Changes to an antibody Fv against a plant pentatricopeptide repeat protein

The binder, an antibody Fv, covers a largely helical surface of a pentatricopeptide repeat-containing protein from Pentapetalae, where hydrophobic side chains lie among charged ones. Nothing here is measured in a laboratory: every structure is computed, and each effect is judged from the predicted interface.

Target sequence: MVDLLSRSGRLKTAYELLKLMPVEPHARAWGALLGACKLHCNIEIGELVASKLLEIEPQNAGNYVLLSNIYAAAERWLDISLVRNKMKERGVKKIPGRSWISSEG

Starting design: VH: EVQLVESGGGLVQPKGSLKLSCATSGFNFEYSDMHWVRQAPGKDLEWVARIKVELEDYATYYAASVKDRITISRDDSQSMLYLEMNSLRSEDTAMYYCVRGGPGPFSPSRIFWGQGTTLTVSS VL: EIQMTQTTSSLSASLGDRVTISCRASQDIRNYLNWYQQQPDGAVKLLIYYASYLASGVPSRFSGSGSGTDYSLTITNLEQEDIATYFCQQSYSNLWTFGGGTKLEIK

Modelled complex:
Amino acid sequence: MVDLLSRSGRLKTAYELLKLMPVEPHARAWGALLGACKLHCNIEIGELVASKLLEIEPQNAGNYVLLSNIYAAAERWLDISLVRNKMKERGVKKIPGRSWISSEG
Amino acid sequence: EVQLVESGGGLVQPKGSLKLSCATSGFNFEYSDMHWVRQAPGKDLEWVARIKVELEDYATYYAASVKDRITISRDDSQSMLYLEMNSLRSEDTAMYYCVRGGPGPFSPSRIFWGQGTTLTVSS
Amino acid sequence: EIQMTQTTSSLSASLGDRVTISCRASQDIRNYLNWYQQQPDGAVKLLIYYASYLASGVPSRFSGSGSGTDYSLTITNLEQEDIATYFCQQSYSNLWTFGGGTKLEIK
């Protein structure tokens, strides 16, 4: 259900459904919603979802990359630098072969 | 253009009550954490309260100095923030600012301040 | 609770000068440190966020630095409009706290 709502762009409904889920794999469902926030260019929900994921899976570099890509699509270059600094503070390892978008400002 | 316009200040008697309002426009209010910050004459800025968005169950946080006397609330349909204050004291005399916060940990860049409204509690 | 300290309460400088304002946190705040400018009429705006990032529309003569517990704001080529009070603030906690402010005057 969450995946269907996320793909259709019903991001608020998917978010509220995820908050009610009591069981694992909770991180996977949040990750799917974050990906949908990127696809539908919804920064606001994307930031809320990312805050959940970064607490659930603080060492998963993929979540930081996805949030950076959401900011890049919105031309929020300075916010990408904040994501990178958060990764450094948490000691998150880079994913080999993945590119990073730099702040240009 | 982002705008935050506070109102409802004025002169109030000790132990009285007052409700401040903040009318907002130019941003997605429903996705912004909102704050009240005050400054007594000649004093430091003092954070008063925070209210989070609907998706975070409108969770509220208060400074210890005002807990149990003050209620922060919001109306997303009208893009309004409120501060209800009871049992007013002379130390509540201050300029009260409405402040837009950011959603989530990565958006402090969106912090924006209103011009403030003055509350005076007579002695 | 996280205490923010600005030891200098007022500062006098000349036009064109470089000034530095210090701010210390009672614990590591992981660069969640913002700087605000308060005009004499009471208007407040964001200057610097996350210790070193310039807010939109802020001139590049403003810069922020520091990490951990020690942070600073630097203004170069001081201009008349820079007469204001400058506050640091931590956003590491849901419970914000402010420094005591530094009033900048032009002599």

The prefixes H: and L: mark the binder's heavy and light chains, and residues without a prefix belong to the target. Numbering is sequential along each chain and follows no antibody scheme. Each variant is made from the best design so far and compared with it.

The first variant combines H:Y31L, H:L55Q and H:P108M, and its predicted binding is far weaker than that of the starting design. Originally, H:Y31 in CDR-H1 rests on E44 and I45, H:L55 in CDR-H2 lies against Y15, E16 and L48, and H:P108 in CDR-H3 has no lasting contact. The variant cannot be placed reliably on the target. Losing an aromatic ring and a hydrophobic anchor together may be responsible. The starting design is retained.

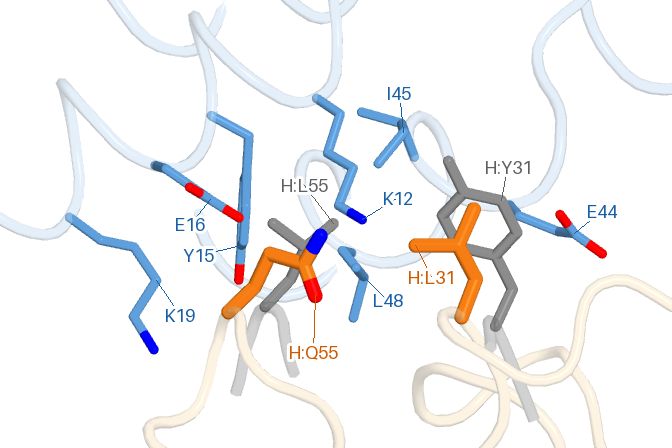
H:L55Q and H:Y31L near target Y15, E16, E44, I45 and L48, with old side chains gray, new ones orange and target residues blue. Dashes in these pictures mark polar contacts in a single prediction; some don't hold up in repeat predictions, and the text doesn't count them.

When L:Y32E and L:Y50Q are applied, predicted binding strengthens. In CDR-L1, glutamate turns the tyrosine's hydrogen bond with K86 into a salt bridge. In CDR-L2, glutamine keeps contact with L82 and hydrogen bonds to K86 instead of E89, which L:N31 picks up. Both side chains suit a positively charged lysine, although their contributions cannot be separated. Both are carried forward.

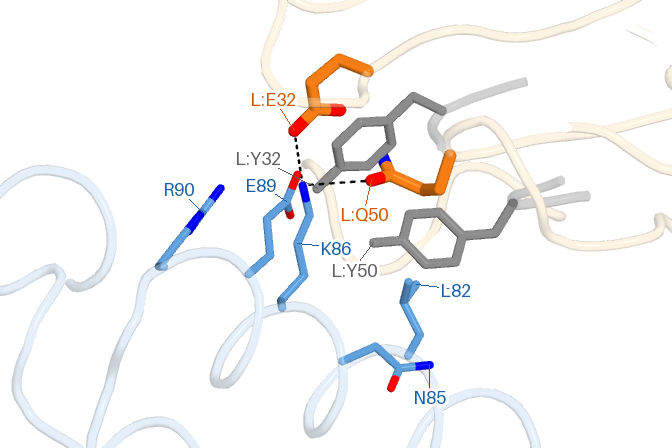
L:Y50Q and L:Y32E near target L82, K86 and E89.

For L:Y49A, the predicted verdict is a gain. This framework tyrosine only grazes L78 and L82, whereas alanine sits against L82. H:P108 and H:S109 now reach L82 and L78, respectively, and the H:P105 backbone hydrogen bonds to K86, although two light-chain hydrogen bonds disappear. Removing the ring probably lets CDR-H3 settle closer. The change is kept.

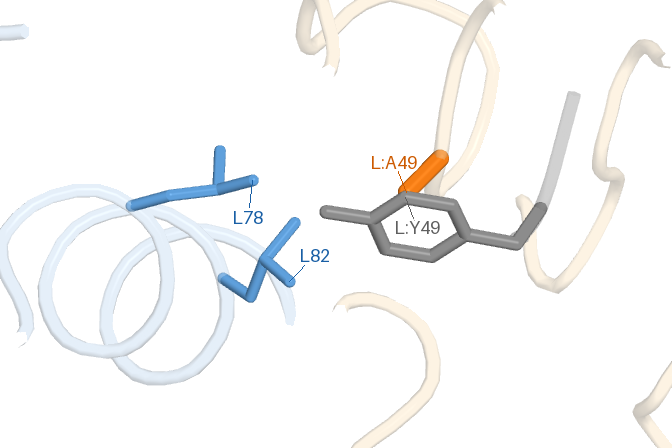
L:Y49A near target L78 and L82.

In predicted binding, the variant with H:D57Q and H:P105Y is impaired. Neutral glutamine gives up the CDR-H2 salt bridge to K19, which H:E56 takes over. The tyrosine in CDR-H3 reaches L54 and R90 but lacks the proline's backbone hydrogen bond to K86, and H:S109 loses L78 and D79. The added contacts apparently do not repay these losses, and neither change is kept.

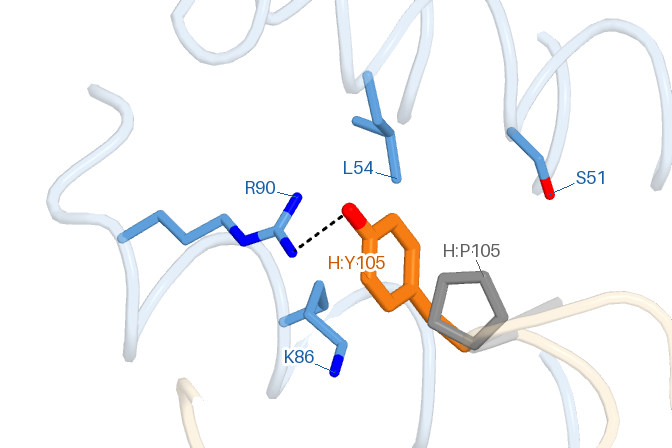
H:P105Y near target S51, L54, K86 and R90.

Against the best design so far, H:R110L is predicted to bind more weakly. This CDR-H3 arginine forms salt bridges with E47 and D79, despite lying near the positive R76. Leucine makes no stable contact, and H:E56 also loses Y15 and K52. This single change suggests that the acidic pair favors a positive partner, and the arginine stays.

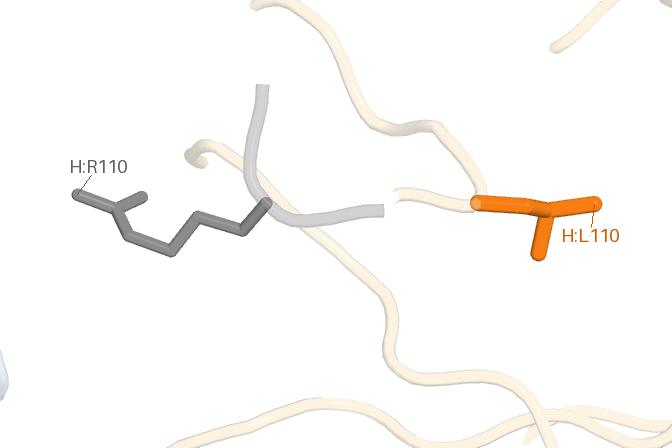
H:R110L with the old binder laid onto the new pose, where no target residue is close enough to be drawn.

With H:G101S, H:P103A and L:N31P, binding is expected to strengthen. H:101 stays off the target, H:103 touches L48 as either residue, and L:P31 rests on E89 without the asparagine's hydrogen bond. Nearby, H:S107 gains hydrogen bonds to Y71 and R76, while H:R110 loses its bridge to E47. The changed residues add no contacts, so the benefit may come from a reshaped CDR-H3. All three are carried forward.

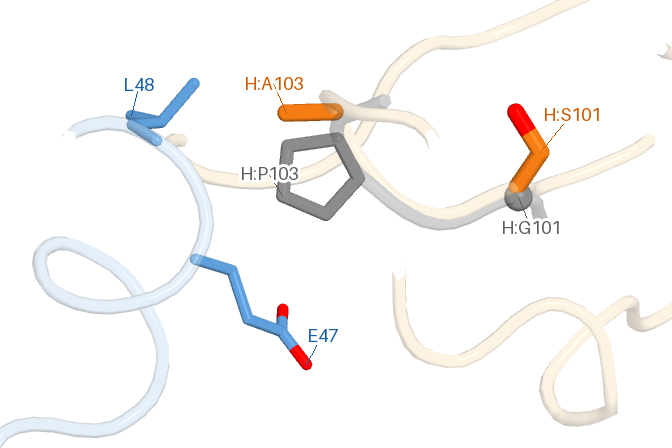
H:P103A and H:G101S near target E47 and L48.

The pair H:R110D and L:Y53S registers as a predicted loss. Aspartate pairs with R76 but brings negative charge beside D79. In CDR-L2, the tyrosine covers L78, S81, L82 and N85, whereas serine touches only L82. H:S107 also loses its bonds to Y71 and R76. The charge reversal seems to trade one repulsion for another, though either change could cause the loss. Both are dropped.

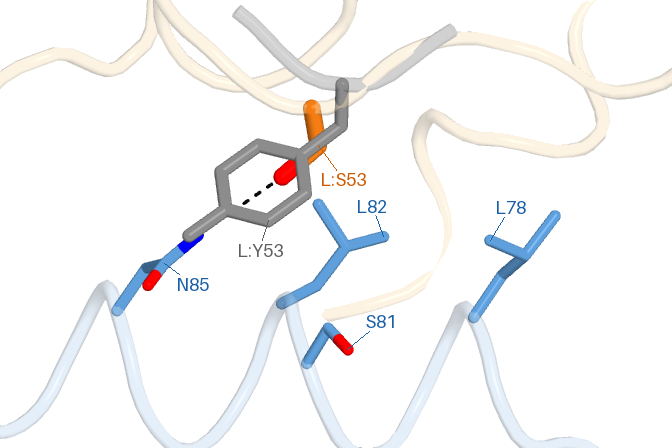
L:Y53S near target L78, S81, L82 and N85.

Modelled binding is impaired after H:Y31F, H:F106Y and H:S107G are made together. Phenylalanine at H:31 preserves the contacts with E44 and I45. Tyrosine at H:106 keeps K86 but shifts from E47, A50 and L67 to L54. Glycine removes the serine's hydrogen bonds to E47, Y71, R76 and D79. The two CDR-H3 changes are the likelier causes, and none of the three is kept.

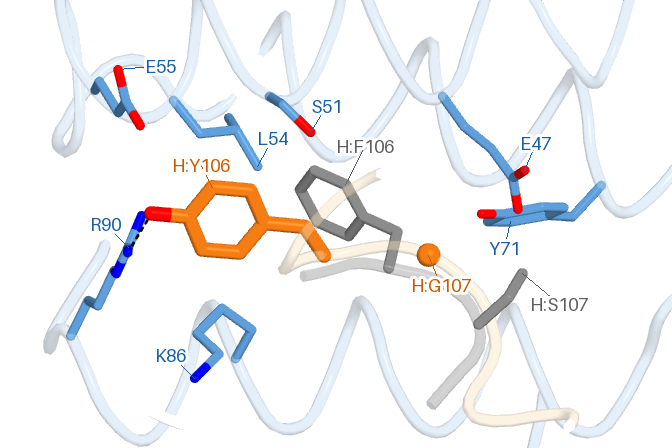
H:F106Y and H:S107G near target E47, L54, Y71 and K86.

The variant carrying H:P108K and H:S109D is weaker in prediction than the best design so far. The proline lies against L82, and the serine brushes L78, D79 and L82. Neither replacement holds a contact, and H:S107 loses Y71 and R76. Charged groups probably fit poorly beside these leucines, particularly an aspartate near D79. The pair is discarded.

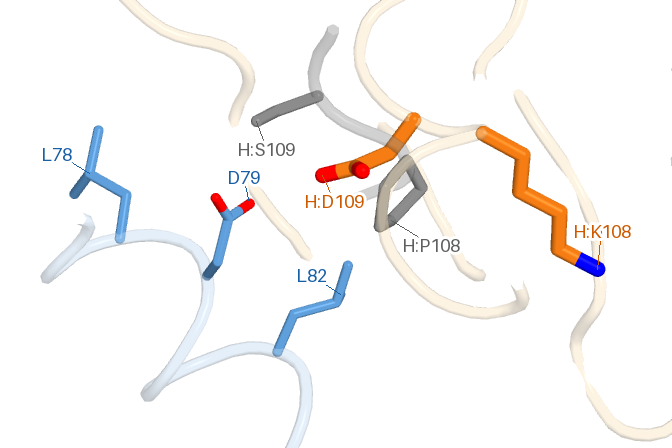
H:P108K and H:S109D near target L78, D79 and L82.

When H:Y31S and H:S107E are introduced, binding should weaken. Serine at H:31 retains E44 but loses the hydrophobic I45. Glutamate at H:107 makes none of the serine's hydrogen bonds, plausibly because it is longer and repelled by E47 and D79. Neither change is adopted.

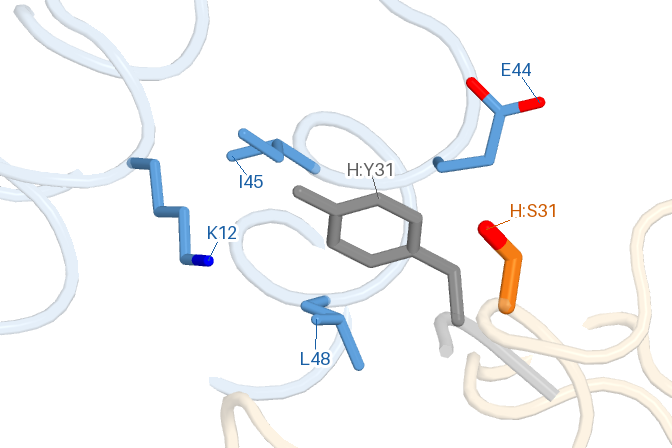
H:Y31S near target K12, E44, I45 and L48.

For H:P105I with L:Y53N, the computed verdict is a gain. The proline's backbone bond to K86 gives way to an isoleucine nestled against E47, A50, S51 and L54. Isoleucine also has the backbone NH that proline lacks, and it forms a backbone-to-backbone hydrogen bond with E47. Asparagine covers less surface than L:Y53 but keeps L82 and hydrogen bonds to N85. Either may contribute, and both are carried forward.

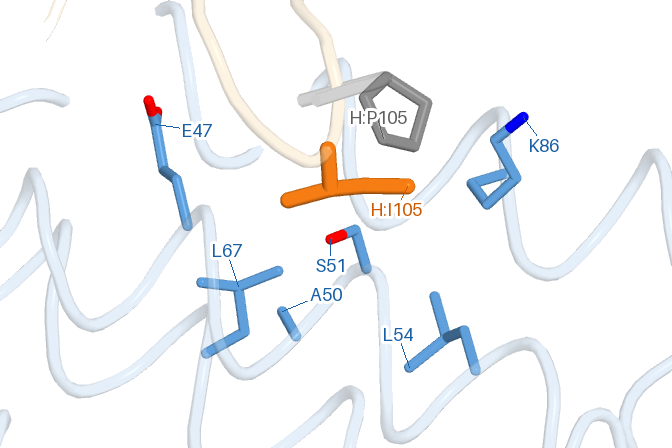
H:P105I near target E47, A50, S51, L54 and K86.

In predicted binding, the variant with H:D33N and L:P31N is essentially unchanged. H:33 in CDR-H1 stays clear of the target as either residue, and asparagine at L:31 rests on E89 as proline does. The best design so far stands.

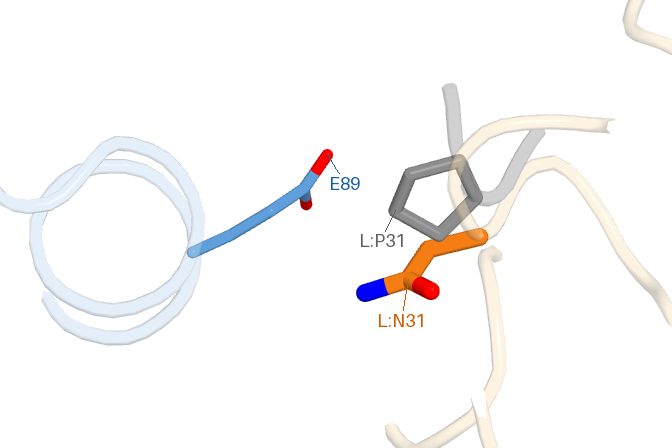
L:P31N near target E89.

Combining H:D33N, H:I105P and L:P31N gives weaker predicted binding than the best design so far. H:N33 again makes no contact, and L:N31 only skims E89. Proline at H:105 stays against E47, S51 and L54 but loses A50 and the backbone bond to E47. Only H:I105P separates this variant from the preceding one, so isoleucine appears preferable in this setting. The variant is set aside.

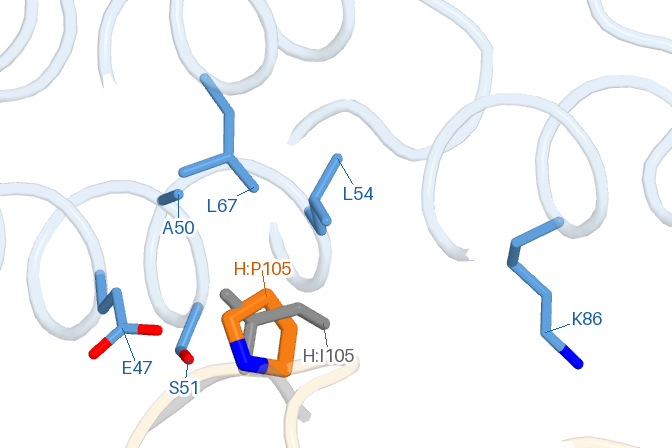
H:I105P near target E47, A50, S51, L54 and L67.

When H:I105P is paired with H:P108A, predicted binding remains about the same. Proline again lacks the backbone bond but here retains all of the isoleucine's packing partners, including A50. H:108 is off the target before and after. Alanine may let the loop accommodate the proline, which suggests that the hydrogen bond is dispensable. The best design so far is retained.

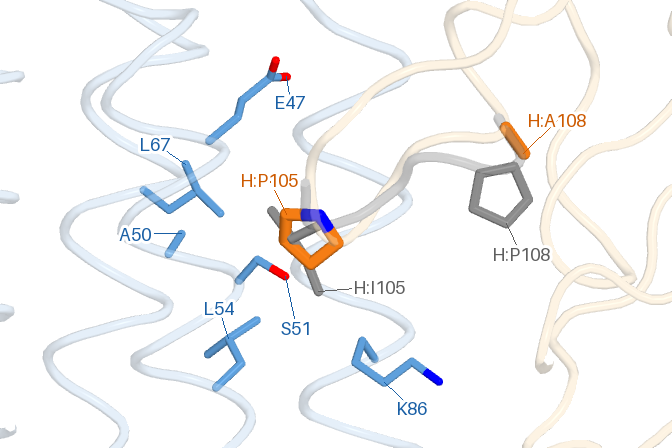
H:I105P and H:P108A near target E47, A50, S51 and L54.

Next come H:Y58S and H:I105P, and the predicted verdict is a loss. H:58 in CDR-H2 has no persistent contact as either residue. Proline keeps only S51 and L54, and H:F106 loses L82. Thinner packing at H:105 fits the result, though an indirect effect of H:Y58S is possible. Neither change is kept.

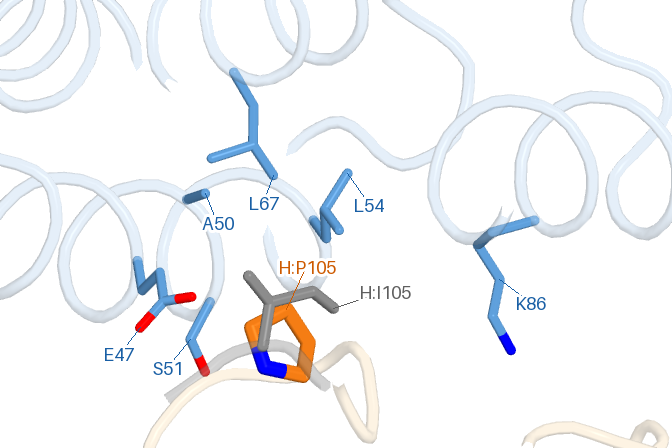
H:I105P near target E47, A50, S51 and L54.

With L:P31N alone, modelled binding is about unchanged. Both residues lie against E89, which suggests that the earlier gain involving L:N31P owes more to the accompanying CDR-H3 changes. The proline stays.

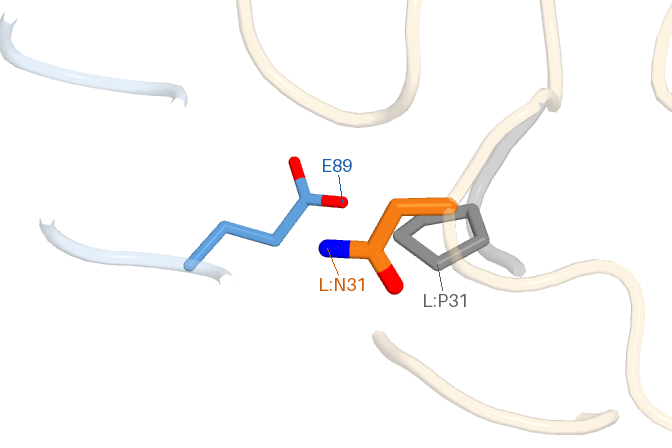
L:P31N near target E89.

Together, H:F106Y, H:R110D and L:Q50R give far weaker predicted binding than the best design so far. Tyrosine at H:106 keeps V83 and K86 but exchanges Y71 and L82 for L54 and L67. Aspartate abandons the salt bridges to E47 and D79 and scarcely reaches R76. Arginine at L:50 lies on L82, placing positive charge where glutamine only brushes K86. H:I105 also loses E47 and A50. Poorly matched charges probably contribute, and all three changes are dropped.

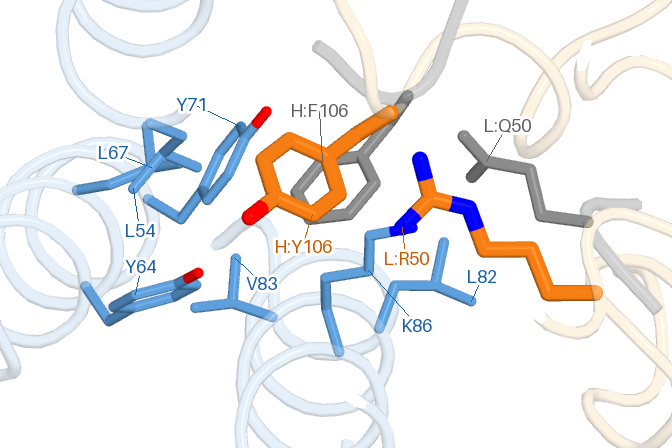
H:F106Y and L:Q50R near target L54, L67, Y71, L82, V83 and K86.

The best design overall carries H:G101S, H:P103A, H:P105I, L:N31P, L:Y32E, L:Y49A, L:Y50Q and L:Y53N. Its interface is modelled with confidence, and its predicted binding is far stronger than at the start.

Final design: VH: EVQLVESGGGLVQPKGSLKLSCATSGFNFEYSDMHWVRQAPGKDLEWVARIKVELEDYATYYAASVKDRITISRDDSQSMLYLEMNSLRSEDTAMYYCVRSGAGIFSPSRIFWGQGTTLTVSS VL: EIQMTQTTSSLSASLGDRVTISCRASQDIRPELNWYQQQPDGAVKLLIAQASNLASGVPSRFSGSGSGTDYSLTITNLEQEDIATYFCQQSYSNLWTFGGGTKLEIK

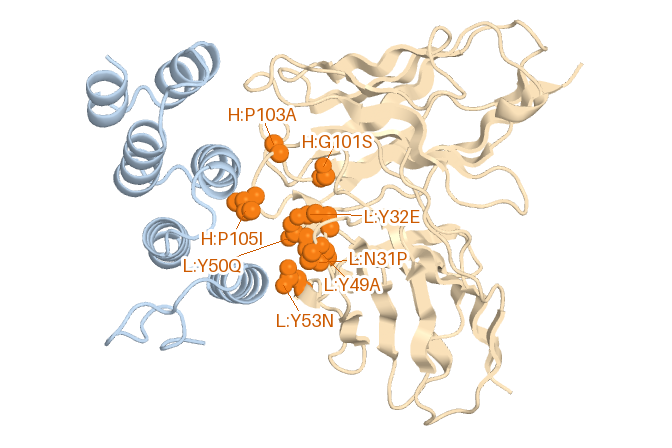
The whole final complex, with the target pale blue, the binder pale orange and side chains that differ from the start as orange spheres.

The predictions favor a hydrophobic center in CDR-H3, with isoleucine at H:105 against A50, S51 and L54, and phenylalanine at H:106 against Y71, L82, V83 and K86. On one flank, H:Y31 and H:L55 cover I45, Y15 and L48. Complementary charges surround these contacts: H:R110 with E47 and D79, L:E32 with K86, H:E30 with K12, H:E56 with K52 and H:D57 with K19. Near L82, the predictions favor a small residue at L:49 and accommodate neutral amides at L:50 and L:53, while L:31 accepts proline or asparagine.

The clearest change to avoid is removal of the positive charge at H:110. With less certainty, because they are tested only in combinations, the predictions also disfavor replacing H:Y31, H:L55 or H:S107, tyrosine at H:105 or H:106, charges at H:108 and H:109, and arginine at L:50.